Side-chain swaps in a nanobody against a Pseudomonas DUF3757 protein

The target is a DUF3757 domain-containing protein from Pseudomonas.

Target sequence: MQNRLATSLAVLTLALAGQAWAETPVLTATCPRAGDINQHPGSEGYTYDAKGPGGSQWTGENPETGIEYKVAFVSASYKASTQAVICDYEGDGDAGIRLTLKAVQDWKPSQDTDWKDGFCKSGETSRCGFSYSALITTQ

Starting nanobody, numbered sequentially rather than by an antibody scheme: DVQLQESGGGLVQAGGSLRLSCAASGSLSDFLKIGWWRQAPGKEREFVARISRAGSTYLADSVKGRFTISIDSAENTLALQMNRLKPEDTAVYYCFARTFRRYWGQGTQVTVSS

Here is the predicted structure of the unmutated complex.
Amino acid sequence: MQNRLATSLAVLTLALAGQAWAETPVLTATCPRAGDINQHPGSEGYTYDAKGPGGSQWTGENPETGIEYKVAFVSASYKASTQAVICDYEGDGDAGIRLTLKAVQDWKPSQDTDWKDGFCKSGETSRCGFSYSALITTQ
Amino acid sequence: DVQLQESGGGLVQAGGSLRLSCAASGSLSDFLKIGWWRQAPGKEREFVARISRAGSTYLADSVKGRFTISIDSAENTLALQMNRLKPEDTAVYYCFARTFRRYWGQGTQVTVSS
Repeated sequence: MQNRLATSLAVLTLALAGQAWAETPVLTATCPRAGDINQHPGSEGYTYDAKGPGGSQWTGENPETGIEYKVAFVSASYKASTQAVICDYEGDGDAGIRLTLKAVQDWKPSQDTDWKDGFCKSGETSRCGFSYSALITTQ
Repeated sequence: DVQLQESGGGLVQAGGSLRLSCAASGSLSDFLKIGWWRQAPGKEREFVARISRAGSTYLADSVKGRFTISIDSAENTLALQMNRLKPEDTAVYYCFARTFRRYWGQGTQVTVSS
């Protein structure tokens, strides 16, 4: 490992070498697939969750019944004002699920995706991938 | 709270047309779906039509080919164009908007005389 490689040469250039070595982790995620969404009884209807990146959760509510929820992914959005990614799923009639991942820092659309101005319309979650630097969740 | 207000209901002869409107207190682009349900006397509320933020539409089988749902972004209103109305279309029509929950308007009466 290169723990001692640059620090012993030209301390003034260590700042520049440190800059050359510096990186910010780039994390990636997509909206959950519809089949990975869990439904739970809540106080005024149903709540929904799905496994998110880094042990986080996508969360949502539906005060209507969710029985026989056959939905498909249809779009993703990023709202910079709330730093949230929103995933929308549609079924027959007015059936639908909206999941949210909050506190998404430094959100950017992934390469080769269908994102346009913070909105991604696709039936494929892989077409709406995004990158971020961290999740800072507040209760 | 989201506030929804319907307008455009009334009495119309069978075969006629009506156009319902729904105004929302928030931006319509913030909703997952917006649309219409209706309730006839003595019956359960039933789905009529909706349009989603993604632009997809869905109409109940009983109204396909006769009703059209649309959004006027400039007016921030939802519209339901109802053509070739039948007496069985008589009902109170409710606007709804959906995010993670569903919001309802107070309803507008549509009466179709035979």

Every structure and effect reported here rests on a computed prediction of the interface, not on measurement.

The first variant is Arg53→Phe/Arg101→Ser. In the starting design, which serves as the template, binder Arg53 in CDR2 hydrogen-bonds to target Ser77, lies against Phe119 and sits near the target's like-charged Arg98. Binder Arg101 in CDR3 touches target Pro63. This binder is predicted to bind more weakly than the template. It has no reliable pose, so contacts cannot explain the loss.

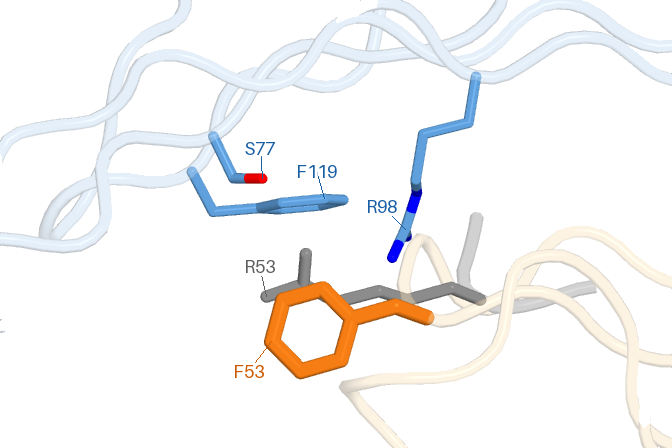
Arg53→Phe, with the old side chain gray, the new one orange and target Ser77, Arg98 and Phe119 blue. Here and below, any dashes link polar atoms that lie close in one sampled model; the text follows the consensus of the predictions, so the two can differ.

Arg53→Thr/Phe100→Leu changes the same arginine along with CDR3 Phe100, which rests on target Glu61 and shares a backbone hydrogen bond with Asn62. The variant is expected to show weaker binding than the template. Its placement is uncertain, and either smaller side chain could be responsible.

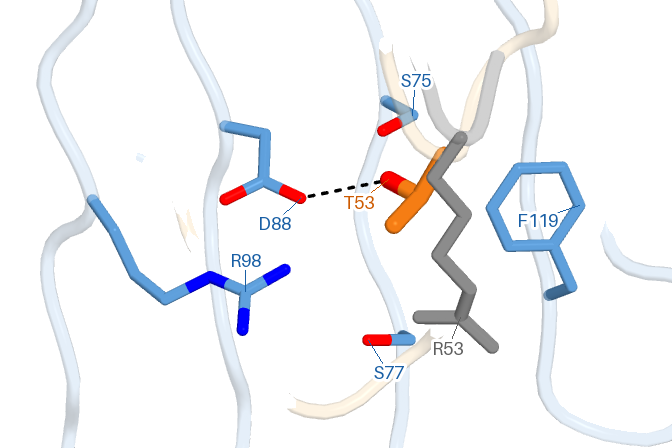
Arg53→Thr beside target Ser77, Asp88, Arg98 and Phe119.

Ala54→Tyr/Phe100→Gln again removes the ring lying on target Glu61 and also alters CDR2 Ala54, which touches target Val74 and bonds through its backbone to Lys121. In this binder, the swaps reduce predicted binding. No dependable pose emerges, though tyrosine may be too large for the alanine's place.

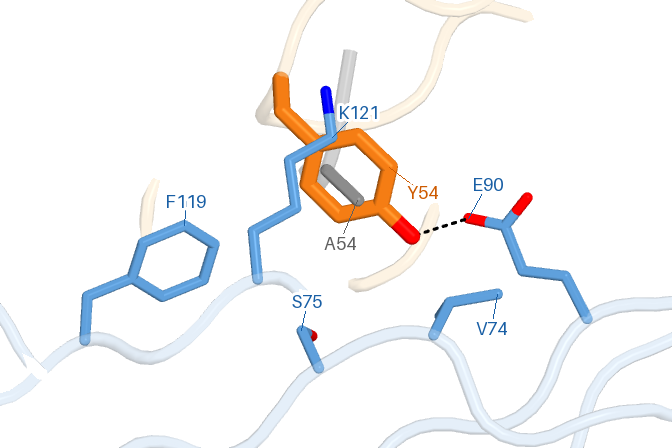
Ala54→Tyr beside target Val74, Phe119 and Lys121.

Next comes Ala54→Phe/Arg102→Tyr. The alanine adjoins target Val74, while CDR3 Arg102 forms salt bridges with target Glu64 and Asp94. This binder is expected to bind more weakly than the template. The new contacts are unresolved, but added bulk at position 54 and lost charge pairing at 102 are both plausible costs.

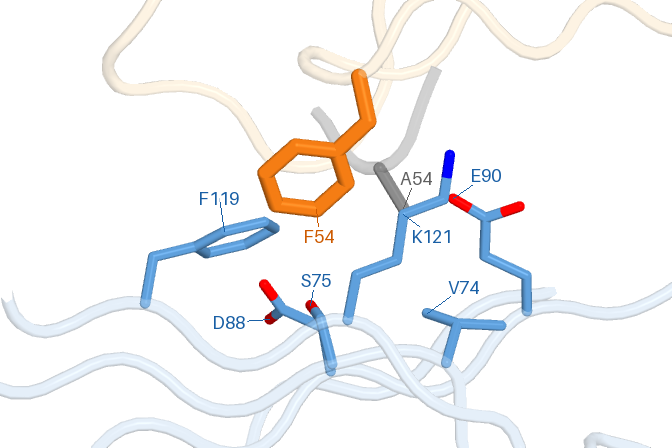
Ala54→Phe near target Val74, Ser75, Phe119 and Lys121.

Leu32→Lys/Arg102→Ile replaces that salt-bridging arginine and CDR1 Leu32, which lies across target Asp88, Gly96 and Arg98. The variant is predicted to bind less well than the template. Without a trustworthy pose the cause is conjectural: lysine brings positive charge toward target Arg98, and isoleucine cannot pair with an acid.

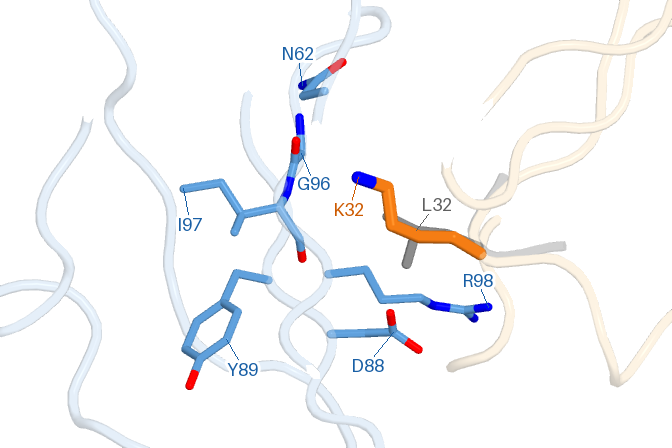
Leu32→Lys among target Asp88, Gly96, Ile97 and Arg98.

Leu32→Thr/Arg53→Tyr alters the leucine over target Gly96 and the arginine bonded to target Ser77. Here the swaps lower modelled binding. The complex is poorly defined, although a short, polar threonine might cover the target's strands less well than leucine.

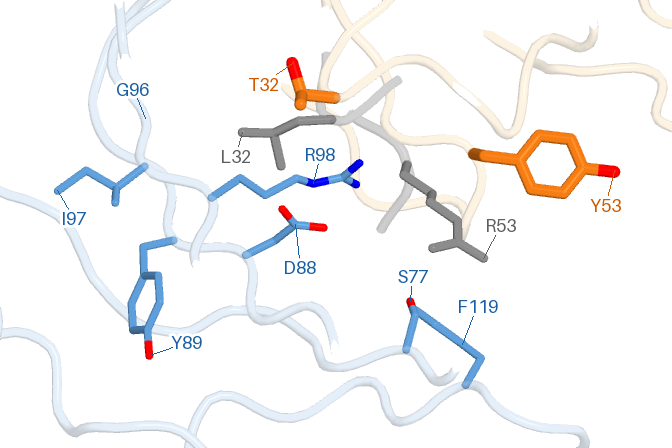
Leu32→Thr/Arg53→Tyr with target Ser77, Asp88, Gly96, Arg98 and Phe119.

Ser56→Pro/Arg102→Thr is evaluated next. CDR2 Ser56 hydrogen-bonds to target Glu90, and binder Arg102 pairs with target Glu64 and Asp94. This binder is predicted to bind more weakly than the template. No clear pose is found; proline may distort CDR2, and threonine lacks the charge that suits those acids.

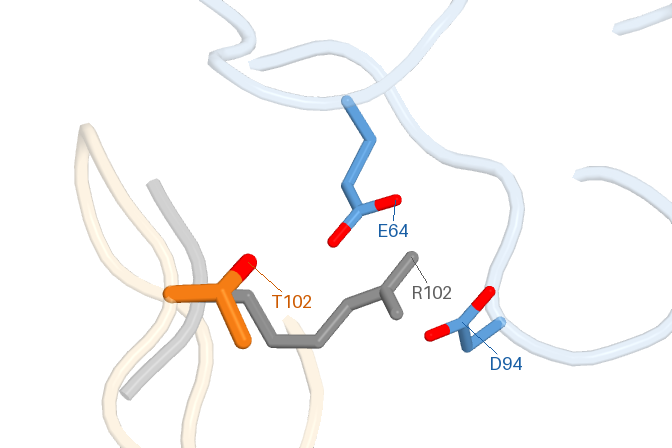
Arg102→Thr, laid onto the template's pose, with target Glu64 and Asp94.

Ser56→Gly/Phe100→Val removes the hydroxyl bonded to target Glu90 and the ring against target Glu61. The variant is expected to bind on par with the template, which remains the starting design. Binder Gly56 makes no lasting contact, while Val100 touches target Glu61 and Pro63. Binder Arg102 gains a backbone hydrogen bond to target Glu64, and framework Phe47 loses contact with target Asp94. Neither the hydroxyl nor the ring seems indispensable.

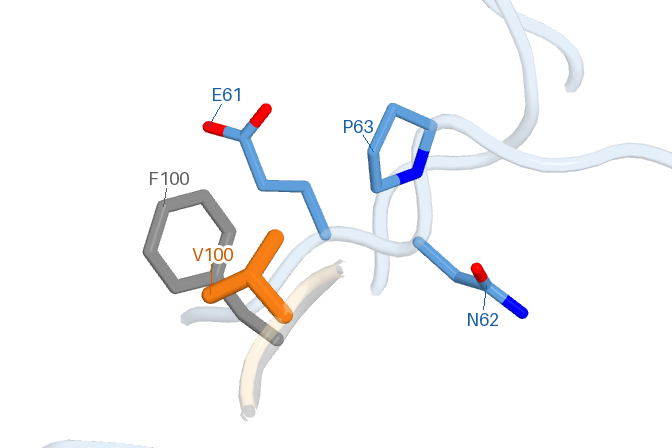
Phe100→Val beside target Glu61, Asn62 and Pro63.

Arg53→Glu/Phe96→Leu reverses the charge near target Arg98 and shrinks CDR3 Phe96, which rests against target Asp94. In this binder, the pair reduces predicted binding. Glutamate ought to suit a neighbouring arginine, so the lost ring may be the cost, but there is no reliable structure to support this.

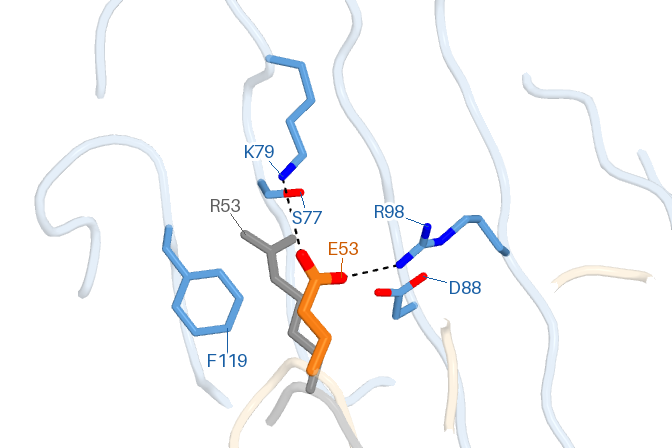
Arg53→Glu near target Ser77, Lys79, Asp88 and Arg98.

Thr99→Tyr/Phe100→His changes adjacent CDR3 residues, the first grazing target Arg98 and the second contacting target Glu61 and Asn62. This binder is expected to bind more weakly than the template. Its pose is too uncertain for contacts to explain why.

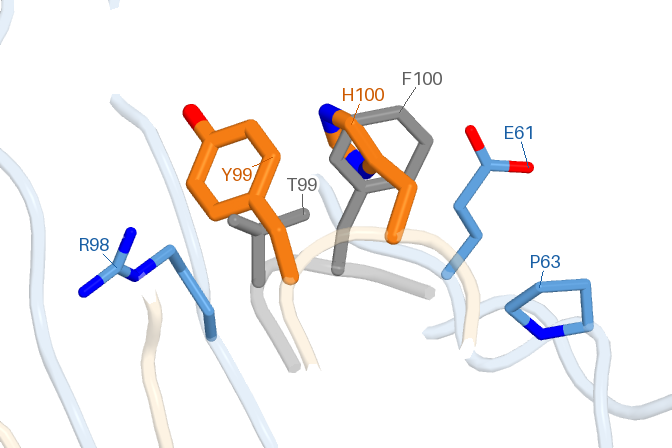
Thr99→Tyr/Phe100→His with target Glu61, Pro63 and Arg98.

Ser56→Asn/Arg98→Tyr replaces the serine bonded to target Glu90 and the binder's own Arg98, in CDR3, which hydrogen-bonds to the backbone of target Gly96. The variant is predicted to show far stronger binding than the template, and it takes over that role. Binder Asn56 keeps the bond to target Glu90, and Tyr98 bonds to the backbone of target Glu61. Binder Lys33 trades bonds to the backbone of target Gly93 and Ala95 for a salt bridge with Asp94, while binder Phe100 leaves target Glu61. Removing a positive charge near target Arg98 may help, but neither swap is tested alone.

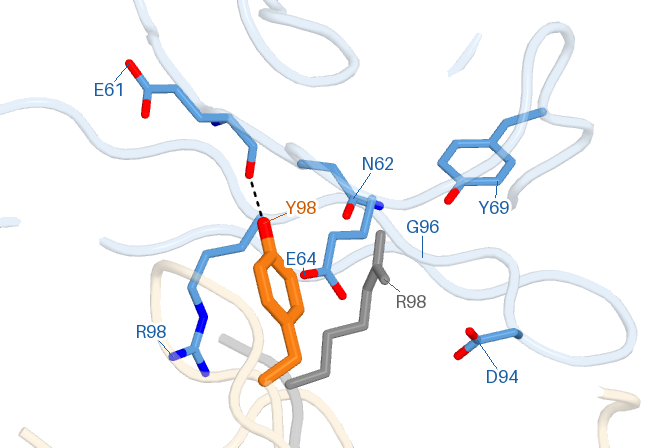
Binder Arg98→Tyr among target Glu61, Asp94, Gly96 and Arg98.

Lys33→Phe/Phe100→Tyr replaces the CDR1 lysine paired with target Asp94 and the phenylalanine now lying on target Ile86 and Arg98. In this binder, the swaps boost predicted binding, and both are carried into the template. Binder Phe33 spreads over target Glu90, Asp94, Ala95 and Gly96, and Tyr100 rests on target Arg98. Binder Tyr98 settles against target Gly96, and Arg102 adds a bond to the backbone of target Asp94. Broader coverage by the ring at 33 may outweigh the lost salt bridge, though Tyr100 could also contribute.

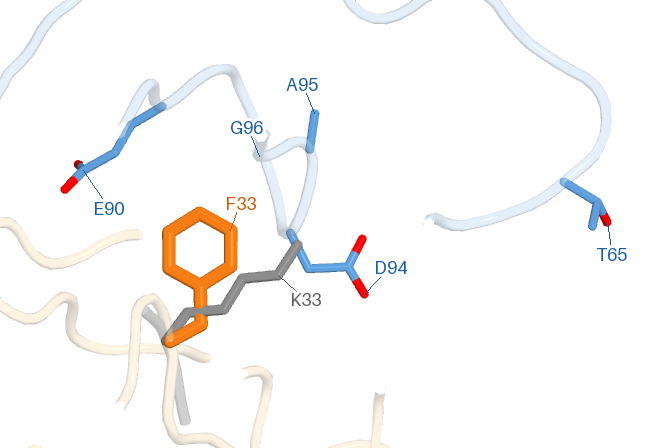
Lys33→Phe beside target Glu90, Asp94, Ala95 and Gly96.

Tyr98→Lys/Thr99→Asp is evaluated on this template, where binder Tyr98 touches target Gly96 and bonds to its backbone, and Thr99 only brushes target Arg98. This binder is predicted to bind about as strongly as the template, which is retained. Binder Lys98 bonds to the backbone of target Asp94 and Gly96, while Asp99 stays marginal. Binder Tyr100 gains a bond to target Thr100, and Leu32 loses contact with target Arg98. A positive residue at binder position 98 thus seems tolerable here, so charge alone may not explain the earlier gain.

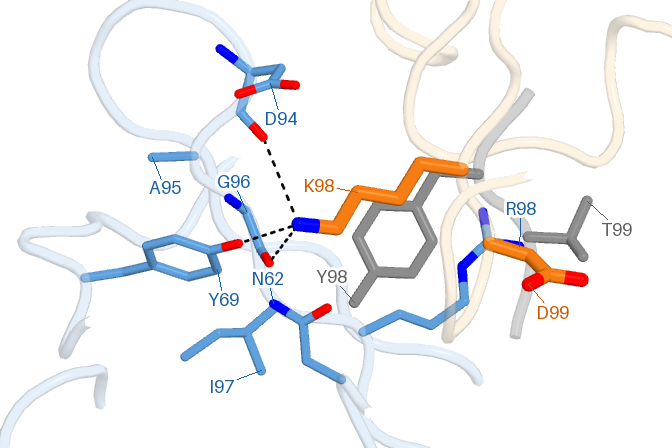
Tyr98→Lys/Thr99→Asp with target Asp94, Gly96 and Arg98.

Thr99→Gln/Tyr100→His alters two neighbours of target Arg98, the threonine grazing it and the tyrosine lying against it. The variant is expected to show binding on par with the template and is not kept. Binder Gln99 only skims target Lys79 and Arg98, and His100 scarcely reaches target Glu61. Binder Arg102 gains packing against target Glu64 as Tyr98 loses it against target Gly96. Packing from position 100 appears to add little in this setting.

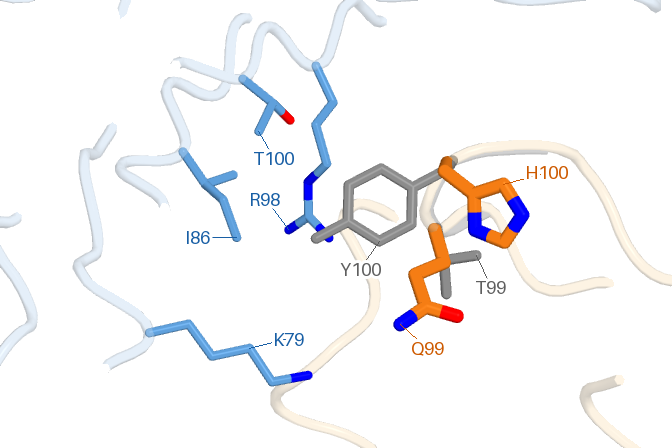
Thr99→Gln/Tyr100→His with target Lys79, Ile86, Arg98 and Thr100.

Phe33→Leu/Arg53→Asn replaces the ring covering target Glu90 and Asp94 through Gly96, and the arginine contacting target Ser77 and Phe119. In this binder, the swaps leave predicted binding about the same, and the template stands. Binder Leu33 touches only target Asp94, while Asn53 hydrogen-bonds to target Ser75 and Asp88. Binder Ala54 and Arg102 gain packing against target Val74 and Asp94, respectively. These additions may offset the narrower coverage at 33.

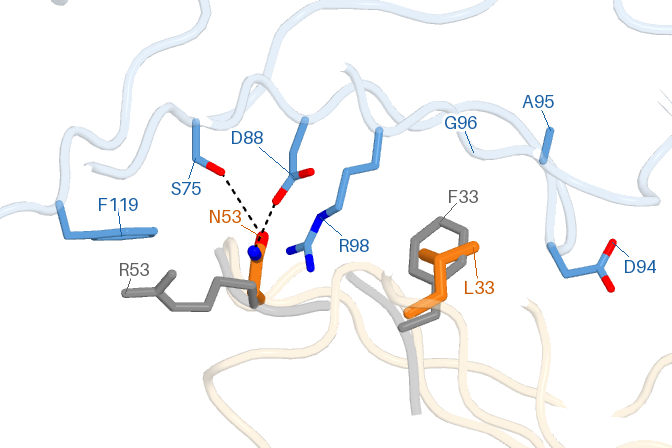
Phe33→Leu/Arg53→Asn with target Ser75, Asp88, Asp94 and Phe119.

Phe33→Tyr/Tyr100→Phe adds a hydroxyl to the ring over target Asp94 and removes one from the ring on target Arg98. This binder is expected to bind about as strongly as the template and is not adopted. Binder Tyr33 keeps the packing and adds bonds to the backbone of target Gly91 and Ala95, while Phe100 touches target Ile86 and Arg98. The new bonds may only repay the cost of stripping water from the hydroxyl.

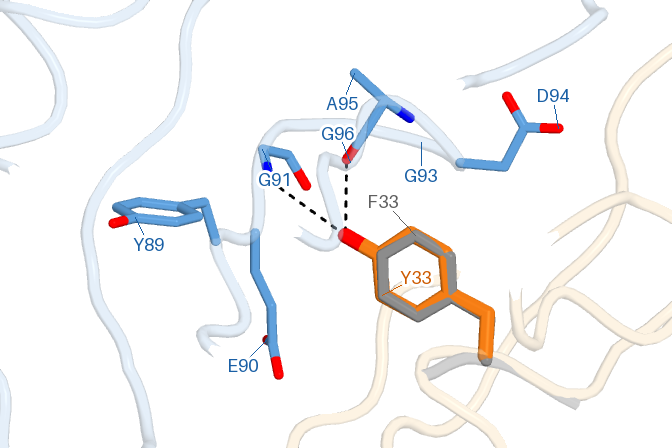
Phe33→Tyr beside target Glu90, Gly91, Asp94 and Ala95.

Arg53→Glu/Thr99→Glu puts acids in place of the arginine at target Ser77 and Phe119 and the threonine near target Arg98. The variant is predicted to show binding comparable to that of the template, which stays in place. Binder Glu53 still touches target Phe119 and forms salt bridges with Lys79 and Arg98, but approaches the target's acidic Asp88. Binder Glu99 bonds through its backbone to target Arg98. Attraction and repulsion may roughly cancel on this patch of mixed charge.

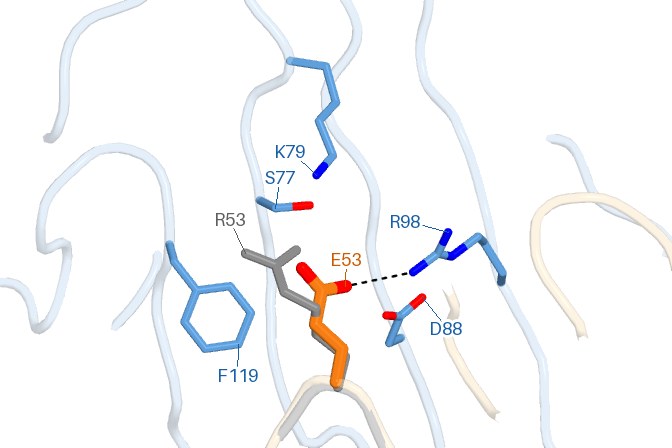
Arg53→Glu among target Lys79, Asp88, Arg98 and Phe119.

Ser52→Arg/Arg102→Tyr replaces CDR2 Ser52, which hydrogen-bonds to target Glu90, and the arginine bridging target Glu64 and Asp94. In this binder, the swaps sharply reduce predicted binding. No credible pose remains. Arginine may crowd the serine's site and tyrosine cannot form the salt bridges, but the two effects cannot be separated.

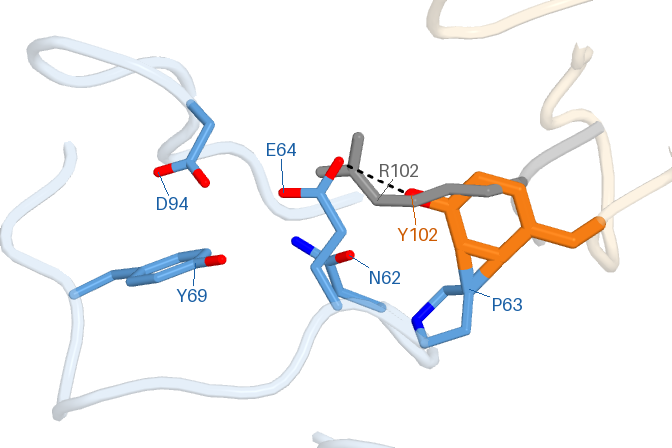
Arg102→Tyr near target Glu64, Tyr69 and Asp94.

The best design overall carries Lys33→Phe/Ser56→Asn/Arg98→Tyr/Phe100→Tyr. Its interface is modelled with confidence, and it is predicted to bind far more strongly than the starting nanobody.

Final sequence: DVQLQESGGGLVQAGGSLRLSCAASGSLSDFLFIGWWRQAPGKEREFVARISRAGNTYLADSVKGRFTISIDSAENTLALQMNRLKPEDTAVYYCFAYTYRRYWGQGTQVTVSS

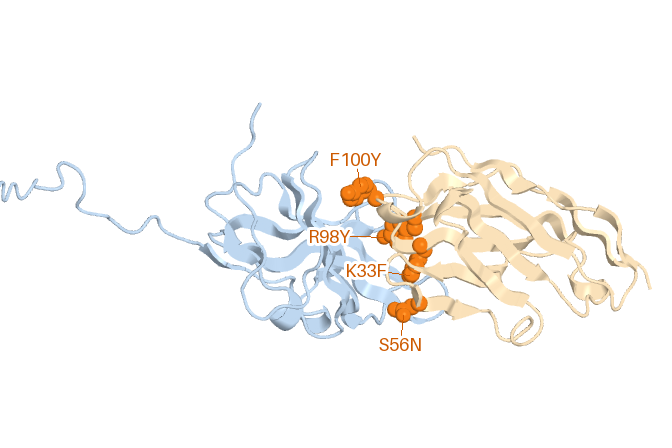
The final complex, with the target pale blue, the binder pale orange and side chains that differ from the start as orange spheres.

The predictions favor a binder that surrounds the target's Glu90 to Gly96 segment with rings and supplies polar partners for its acids. Binder Phe33, Trp37, Phe47, Tyr58, Phe96 and Tyr98 provide the rings. Binder Arg50, Ser52 and Asn56 engage target Glu90, and Arg102 pairs with target Glu64 and Asp94. Alongside, binder Leu32 covers the target's strands and Asp30 pairs with target Lys79. Binder positions 30, 37, 47, 50 and 58 are never varied, so their roles rest on modelled contacts alone.

Favored choices in the binder are an aromatic or leucine side chain at 33, and asparagine at 56 together with tyrosine at 98, although lysine at 98 does as well beside Asp99. Positions 53, 99 and 100 accept several side chains in the improved template without further predicted gain. The predictions disfavor replacing Arg102, a polar residue at 32, a large ring at 54, arginine at 52, proline at 56 and leucine at 96. Each of these cautions comes from paired swaps, and the one for Arg102 recurs most often.